Editing a minibinder against an NADPH-dependent FMN reductase family protein

The starting design was a helical minibinder of 75 residues that lay against its target through its first and third helices and both chain ends. The target was an NADPH-dependent FMN reductase family protein from the Terrabacteria group, possibly just one domain of it. All structures here were computed, and every statement about binding is a prediction from a modelled interface, not a measurement.

Target sequence: MSKLNIGIILGSTRDGRVSPQVGEWVKKIADARGDANYEIVDIADYKLPLLGEADASEQAAKWNEKLNSLDGFVFIVQEYNHSITGALKNALDYAREAWNNKAAGIVSYGSVGGARAAEHLRGILGELSVADVRVHVALSLFTDFENYSVFKPADLHLTNLNGMLDQVLAWSGALKTLR

Starting binder: QHITPEHLAEIRRETREILAVEEPDPQAQRLKQAVRERFAALEAVPEGGEIFTERALATVRALVALSAQLVYLRH

In silico complex, binder last:
Amino acid sequence: MSKLNIGIILGSTRDGRVSPQVGEWVKKIADARGDANYEIVDIADYKLPLLGEADASEQAAKWNEKLNSLDGFVFIVQEYNHSITGALKNALDYAREAWNNKAAGIVSYGSVGGARAAEHLRGILGELSVADVRVHVALSLFTDFENYSVFKPADLHLTNLNGMLDQVLAWSGALKTLR
Amino acid sequence: QHITPEHLAEIRRETREILAVEEPDPQAQRLKQAVRERFAALEAVPEGGEIFTERALATVRALVALSAQLVYLRH
Repeated sequence: MSKLNIGIILGSTRDGRVSPQVGEWVKKIADARGDANYEIVDIADYKLPLLGEADASEQAAKWNEKLNSLDGFVFIVQEYNHSITGALKNALDYAREAWNNKAAGIVSYGSVGGARAAEHLRGILGELSVADVRVHVALSLFTDFENYSVFKPADLHLTNLNGMLDQVLAWSGALKTLR
Repeated sequence: QHITPEHLAEIRRETREILAVEEPDPQAQRLKQAVRERFAALEAVPEGGEIFTERALATVRALVALSAQLVYLRH
């Protein structure tokens, strides 16, 4: 049976963002498991204008094609003002069916773990028919980064990260039988 | 890890906000107490220095744990 394809979606696009460091850490740990194909999916690469403000047919097609190639997701989510970034919300809104019948895990970060952004994302994923797994990785800018900019995660996060990935693979594999 | 006055204000704001959330769950109440104790210990030392930094980070860890429990109870 072929391995599942899991997209590690970077949920911020600003200069100086730390989401690539978090995404690379997730990919490093995930790759060592040898159980799925893990790919960084950086929404910044897709150049999605705000939905409705420009003709984005080519960008939307590339975004949907990428999402259609994936069996499940890990969202790397920065908390902005109690919620997810505007960039991530925009990327979520640029697809519909490409999200359906897949599982997702959430890795959030913020001053005190990004829990509010994670909760808002779970509501959105429900609308998109994505099965969000309960195990959650919450990272703090104070305790998991040096100088708030260099990612240095505490080892205690490895248990939740691996537990989250176990659930994402199990649920995405089950949901793939519906597709 | 350097904790500025702005960072302390943020930790104080987060502490006040999360402690105001009503939640009767016994584990959430124990985590609230841990947050109260660590924040009180943080406010009891002068800003700056190693002890202040250690206590600020301990407070943040307690805040993350309580936040995660509140999310768990609502999911």

The binder's Q1, H2 and H7 met the target loop running from F142 to Y148, while its I3, I11, L57 and V60 gathered around target F142. Binder L63 and V64 covered target V112, and binder E14 and E17 formed salt bridges with target R116. At the far end, binder V71, Y72 and H75 lay along target A115, E119, R122 and R134. Throughout, residues numbered up to 75 are the binder's, and higher numbers are the target's.

1. H2→K changed a residue in the binder's opening loop whose backbone hydrogen-bonded to target Y148. The edit was predicted to strengthen binding, and this variant became the current lead. Lysine kept the same backbone bond and added nothing, so the contacts did not explain the gain.

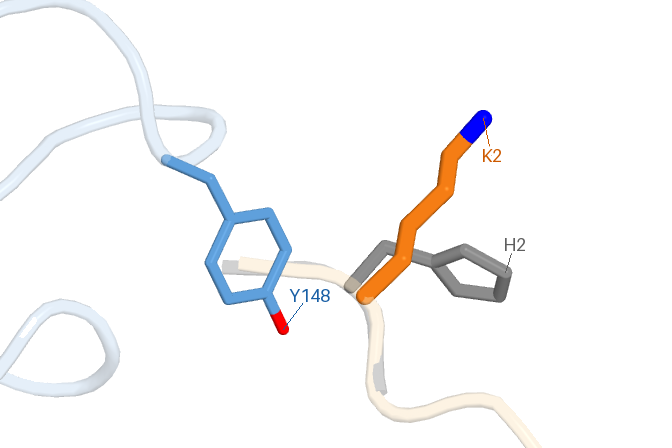
H2→K is shown beside target Y148, with the old side chain in gray, the new one in orange and the target in blue. Each close-up shows one of several predicted models, with close polar atoms joined by dashes; only those that persist from model to model count as bonds in the text.

2. A28→V + Q69→R altered positions in helices 2 and 3, neither in steady contact with the target. The modelled interaction got stronger, and both edits were carried forward. The new side chains also stayed off the target, although binder H75 now reached target V133. An indirect effect on the helices was possible, but neither edit could be credited alone.

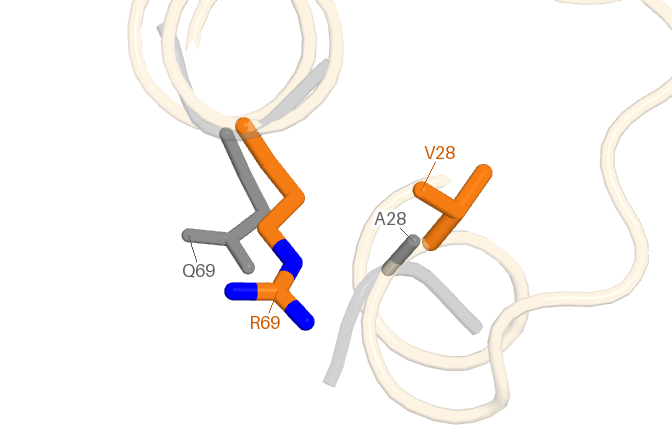
A28→V + Q69→R is shown, with no target residue near enough to be drawn.

3. E17→Q + L73→D replaced a glutamate that, in the current lead, only grazed target R116, and a leucine that brushed target R134. Predicted binding was much weaker. Q17 still grazed R116, but D73 had no steady contact. Binder V71 lost target H136, Y72 lost its backbone bond to R134, and H75 left R122. Aspartate is a poor helix former and may have unsettled the end of helix 3, though the charge removed at 17 could also have mattered.

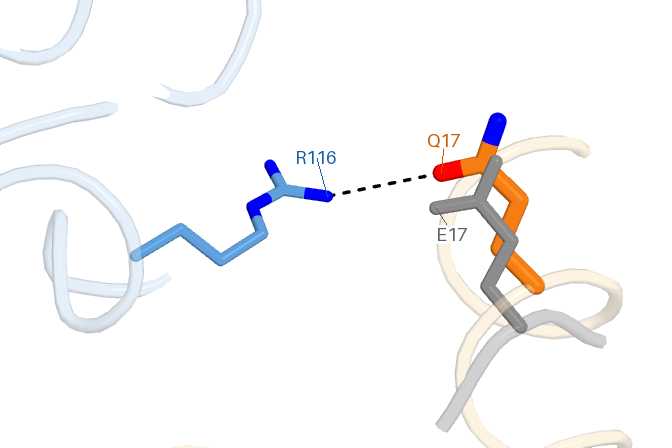
E17→Q is shown with target R116.

4. Q1→F + R61→Y replaced the glutamine that hydrogen-bonded to the backbone of target F142, F145 and N147 and rested on Y148, along with an arginine lying against target T143. The pair was predicted to destabilize the complex severely, and no reliable binding pose emerged. A phenylalanine side chain cannot make glutamine's hydrogen bonds, a plausible cost that could not be separated from the effect of the tyrosine.

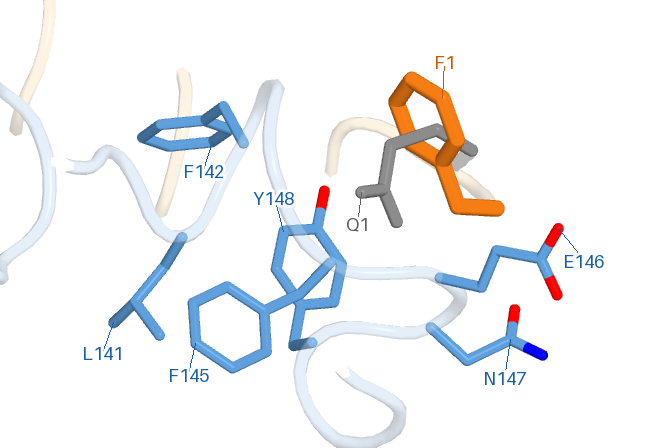
Q1→F is shown with target L141, F142 and F145 through Y148, the variant laid onto the earlier design's pose.

5. V71→K changed a helix 3 valine nestled against target A115, E119 and H136. The modelled interaction got far weaker, and the binder could not be placed with confidence. Although E119 might seem to invite a positive charge, target R122 and R134 were also close. The site probably suited a compact nonpolar group better than a long, charged one.

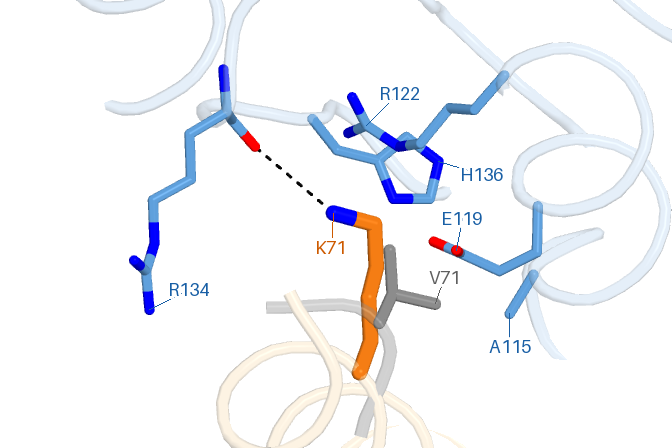
V71→K is shown among target A115, E119, R122, R134 and H136.

6. E10→G + E14→L removed two glutamates from helix 1. E10 had hydrogen-bonded to target S111, while E14 touched target V112 and paired with R116, despite lying near the like charge of target E79. The edits were predicted to weaken binding greatly, leaving no dependable pose. Losing those polar links likely outweighed any relief of repulsion, and glycine may also have loosened the helix.

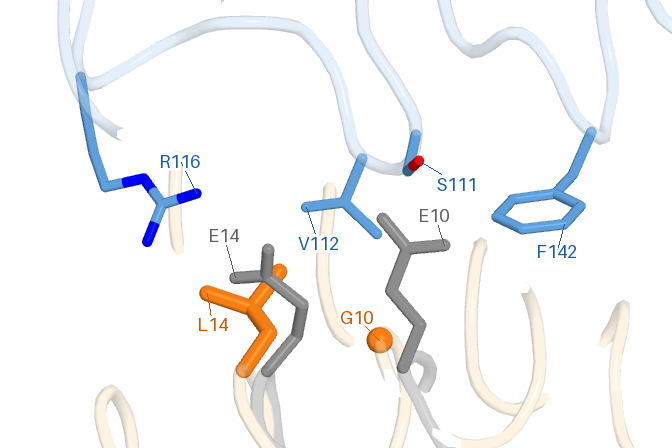
E10→G + E14→L is shown with target S111, V112, R116 and F142.

7. Q1→H + H7→Y changed the glutamine bonded to the target loop and a histidine that lay against target F142 and Y148, hydrogen-bonding to the latter. Predicted binding was far weaker. H1 touched F142 and kept that backbone bond, but lost those to F145 and N147. Y7 still touched both rings, yet bonded to the backbone of target S111 instead of to Y148. Binder V71 and H75 also shed contacts, suggesting that a poorer hold on the loop was felt across the interface.

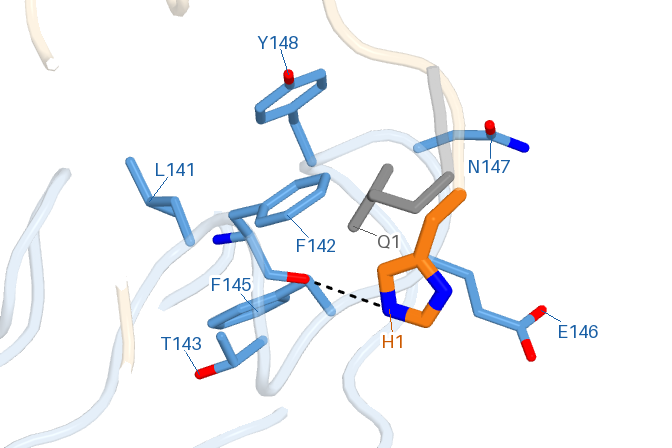
Q1→H is shown with target L141, F142, T143 and F145 through Y148.

8. S67→M + Y72→F replaced a serine that lightly touched target V112 and A115, and a tyrosine that rested on target R134 and bonded to it through its own backbone. The variant was predicted to destabilize the complex markedly. M67 reached target R116, and F72 stayed against R134 without the backbone bond. Binder V60, V71 and H75 lost contacts with target T143, H136 and D132, respectively. The longer methionine may have pushed helix 3 out of place, though the missing hydroxyl was not tested alone.

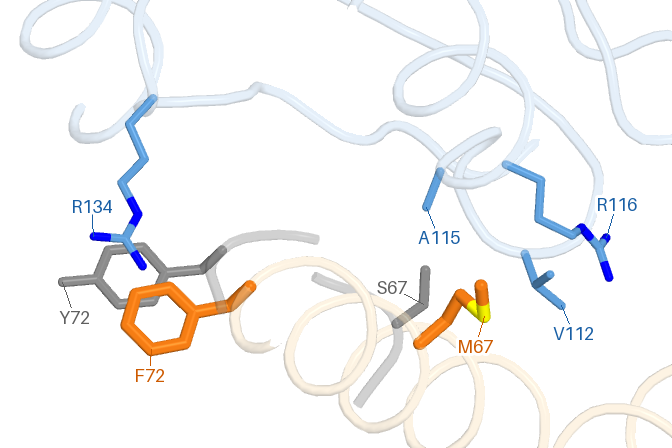
S67→M + Y72→F is shown with target V112, A115, R116 and R134.

9. A56→F + L70→F put aromatic rings at two helix 3 positions that had no steady target contact. Predicted binding was stronger, and the variant became the current lead. F56 settled against target F142, while F70 only skimmed target E119. Binder I3 gave up F142, and H75 left V133. Added aromatic packing around F142 was the likeliest reason, although the two edits arrived together.

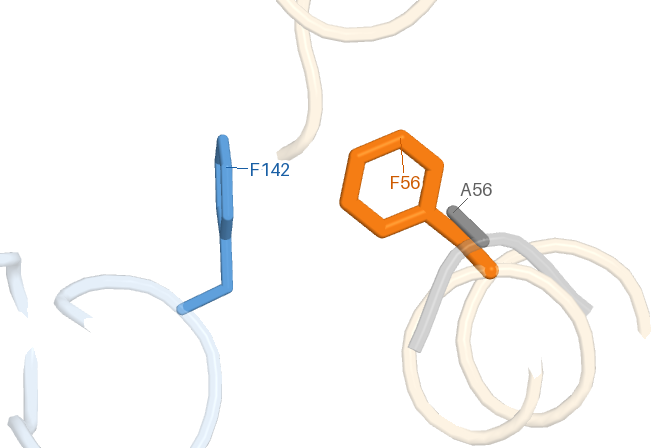
A56→F is shown with target F142.

10. Q1→N + Y72→W shortened the amide that held the target loop and enlarged the ring on target R134. The modelled interaction got much weaker. N1 kept the loop hydrogen bonds and added contact with target E146, and W72 kept its links to R134. However, binder V71 and H75 lost their links to target R122, H75 lost a bond to D132, and E14 came near target E79. The edited residues' own contacts did not explain the drop, though tryptophan's bulk may have displaced its neighbours.

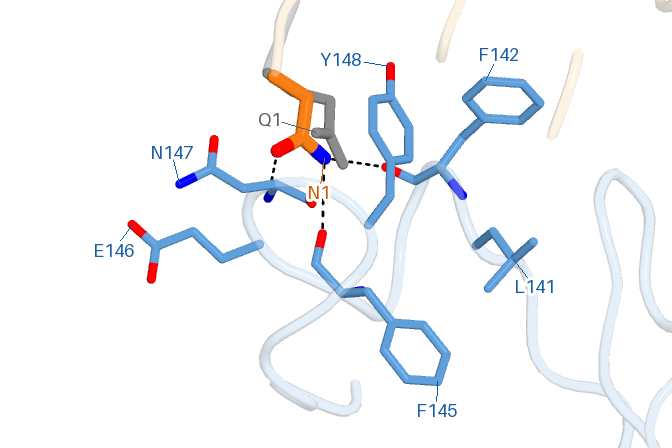
Q1→N is shown with target L141, F142 and F145 through Y148.

11. K2→F + V71→I changed the lysine whose backbone bonded to target Y148, and the valine that touched target A115, E119 and H136 and made a backbone bond to R122. The pair was predicted to weaken binding. F2 kept its bond and binder I3 regained F142, but I71 lost H136 and R122. As with lysine earlier, a side chain larger than valine seemed to fit poorly at 71, though F2 may have contributed.

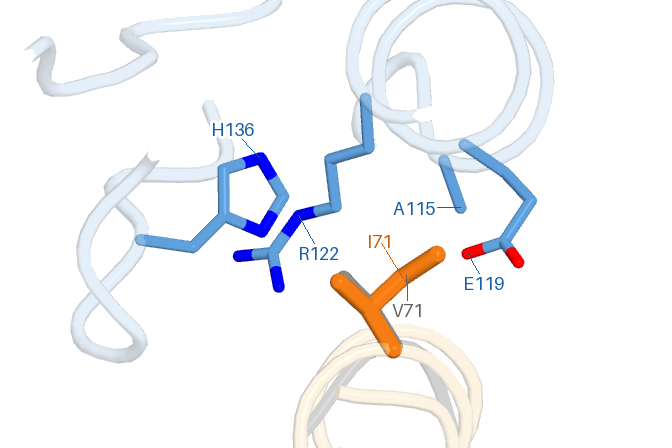
V71→I is shown with target A115, E119, R122 and H136.

12. L63→F + H75→R replaced a leucine on target V112 and the terminal histidine, which lay against target R122 and R134 and hydrogen-bonded to D132. Predicted binding was much weaker. F63 still touched V112, but R75 had no steady contact, perhaps repelled by the target's arginines. Binder I3 regained F142, whereas Q1, S67 and V71 lost hydrogen bonds to target N147, V112 and R122, respectively. The larger ring at 63 could have shared in that disruption.

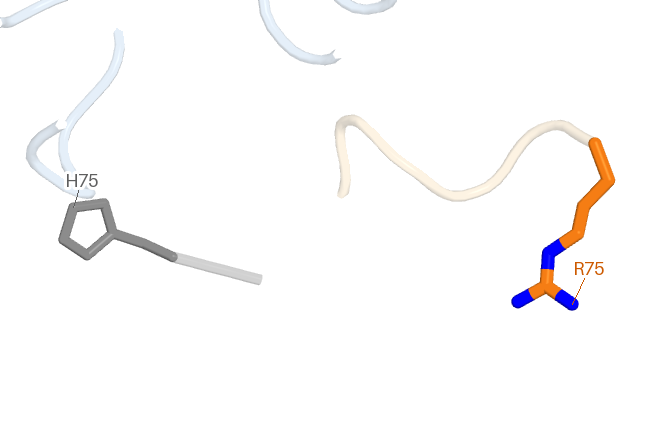
H75→R is shown with the old binder laid onto the new pose and no target residue near enough to be drawn.

13. F56→H swapped the ring resting on target F142 for a smaller, polar one. This edit alone was predicted to weaken binding sharply, and no trustworthy pose was found. Histidine was probably a poor match for the nonpolar cluster around F142.

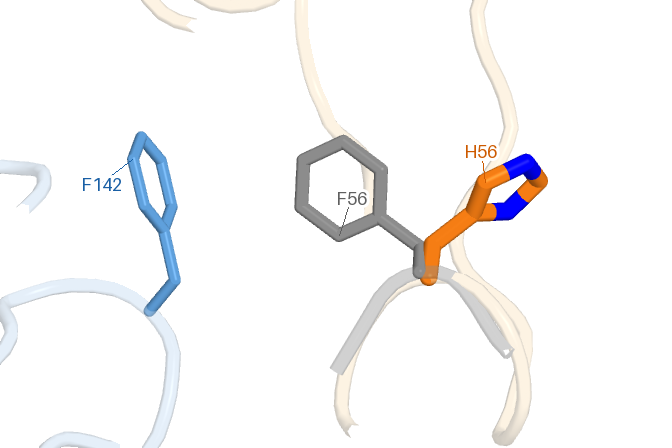
F56→H is shown with target F142.

14. I11→R changed a helix 1 isoleucine that also leaned on target F142. The modelled interaction got far weaker. Arginine touched both F142 and V112, and binder I3 returned to F142. But binder E10 lost its bond to target S111, and E14 lost both V112 and its salt bridge with R116. The long, charged side chain apparently displaced these neighbours, so its extra reach came at their expense.

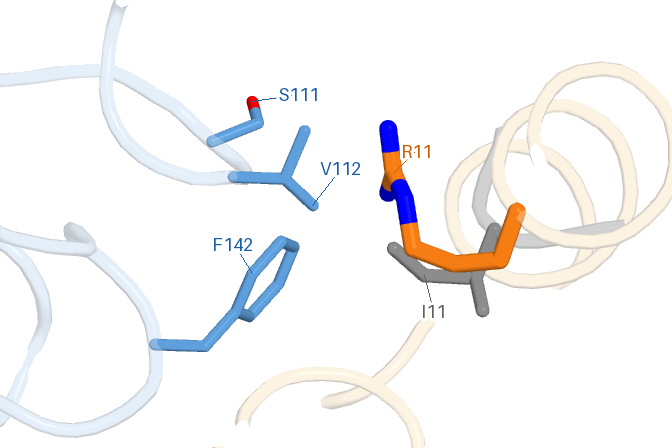
I11→R is shown with target S111, V112 and F142.

15. F56→I replaced the phenylalanine against target F142 with a branched aliphatic side chain. The edit was predicted to destabilize the complex greatly, with no well-defined pose. Taken with histidine, this suggested that neither a ring nor nonpolar character alone sufficed. Alanine had supported a pose in earlier leads, so lost packing was probably not the whole story, and both replacements may have fitted badly in their own right.

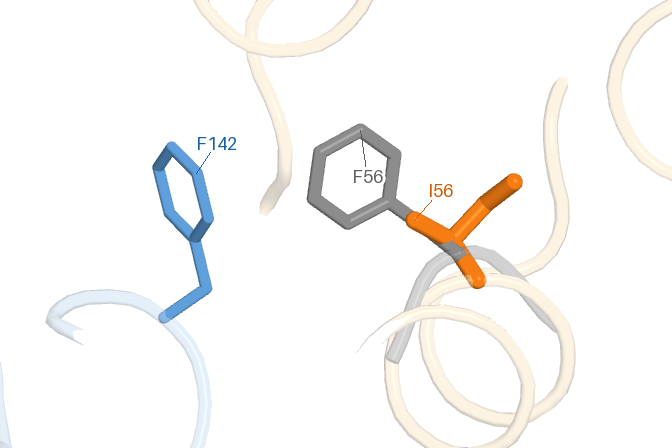
F56→I is shown with target F142.

16. Y72→N + L73→Q replaced the tyrosine lying along target R134, with its backbone bond, and the leucine that brushed the same arginine. Predicted binding was far weaker, and the binder's placement became uncertain. Small polar amides likely covered R134 poorly, and asparagine may have frayed the helix end. Aromatic character alone was not evidently enough either, given the earlier variants carrying F72 and W72.

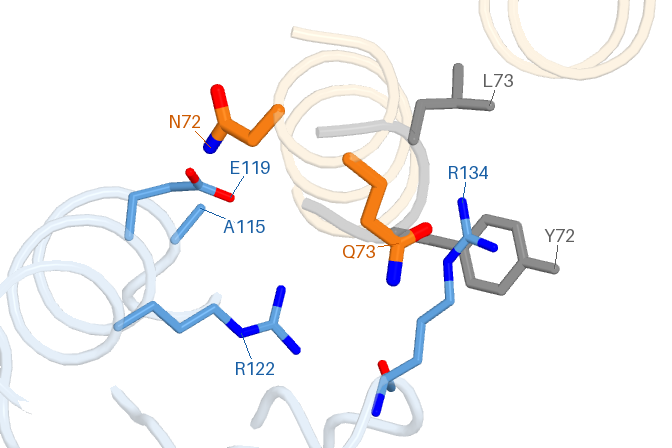
Y72→N + L73→Q is shown with target A115, E119, R122 and R134, the variant laid onto the earlier design's pose.

The best design overall was variant 9, carrying H2→K + A28→V + Q69→R + A56→F + L70→F. Its predicted binding was far stronger than that of the starting design, and its interface was modelled with confidence.

Final binder: QKITPEHLAEIRRETREILAVEEPDPQVQRLKQAVRERFAALEAVPEGGEIFTERFLATVRALVALSARFVYLRH

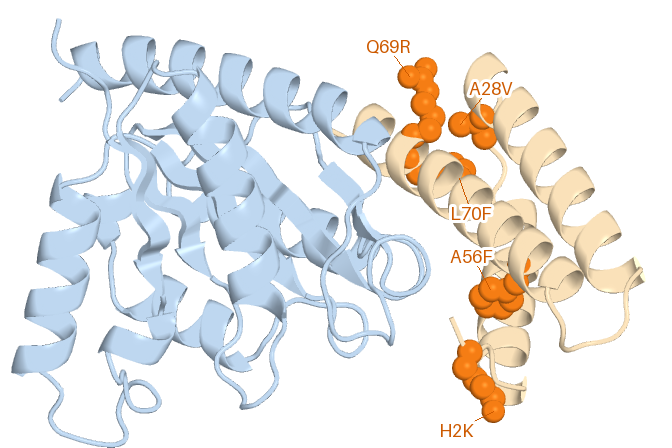
The whole final complex is shown with the target in pale blue, the binder in pale orange and the side chains that differ from the start as orange spheres.

The predictions favored a nonpolar cradle for target F142, built from binder I11, F56, L57 and V60, with L63 and V64 covering target V112. Single edits supported phenylalanine at 56, isoleucine at 11 and compact valine at 71. They argued against long, positive side chains at 11 or 71, and against histidine or isoleucine at 56.

Around that core, the predictions favored keeping the polar links, although this evidence came from paired edits. Binder Q1 and H7 held the target's F142 to Y148 loop, E10 bonded to S111, E14 paired with R116, and a small S67 bonded to the backbone of V112. Y72 lay along target R134, and H75 reached D132 and R122. The modelled complexes suggested avoiding extra bulk at 63, 67, 71 and 72, arginine at 75, and poor helix formers at 10, 72 and 73.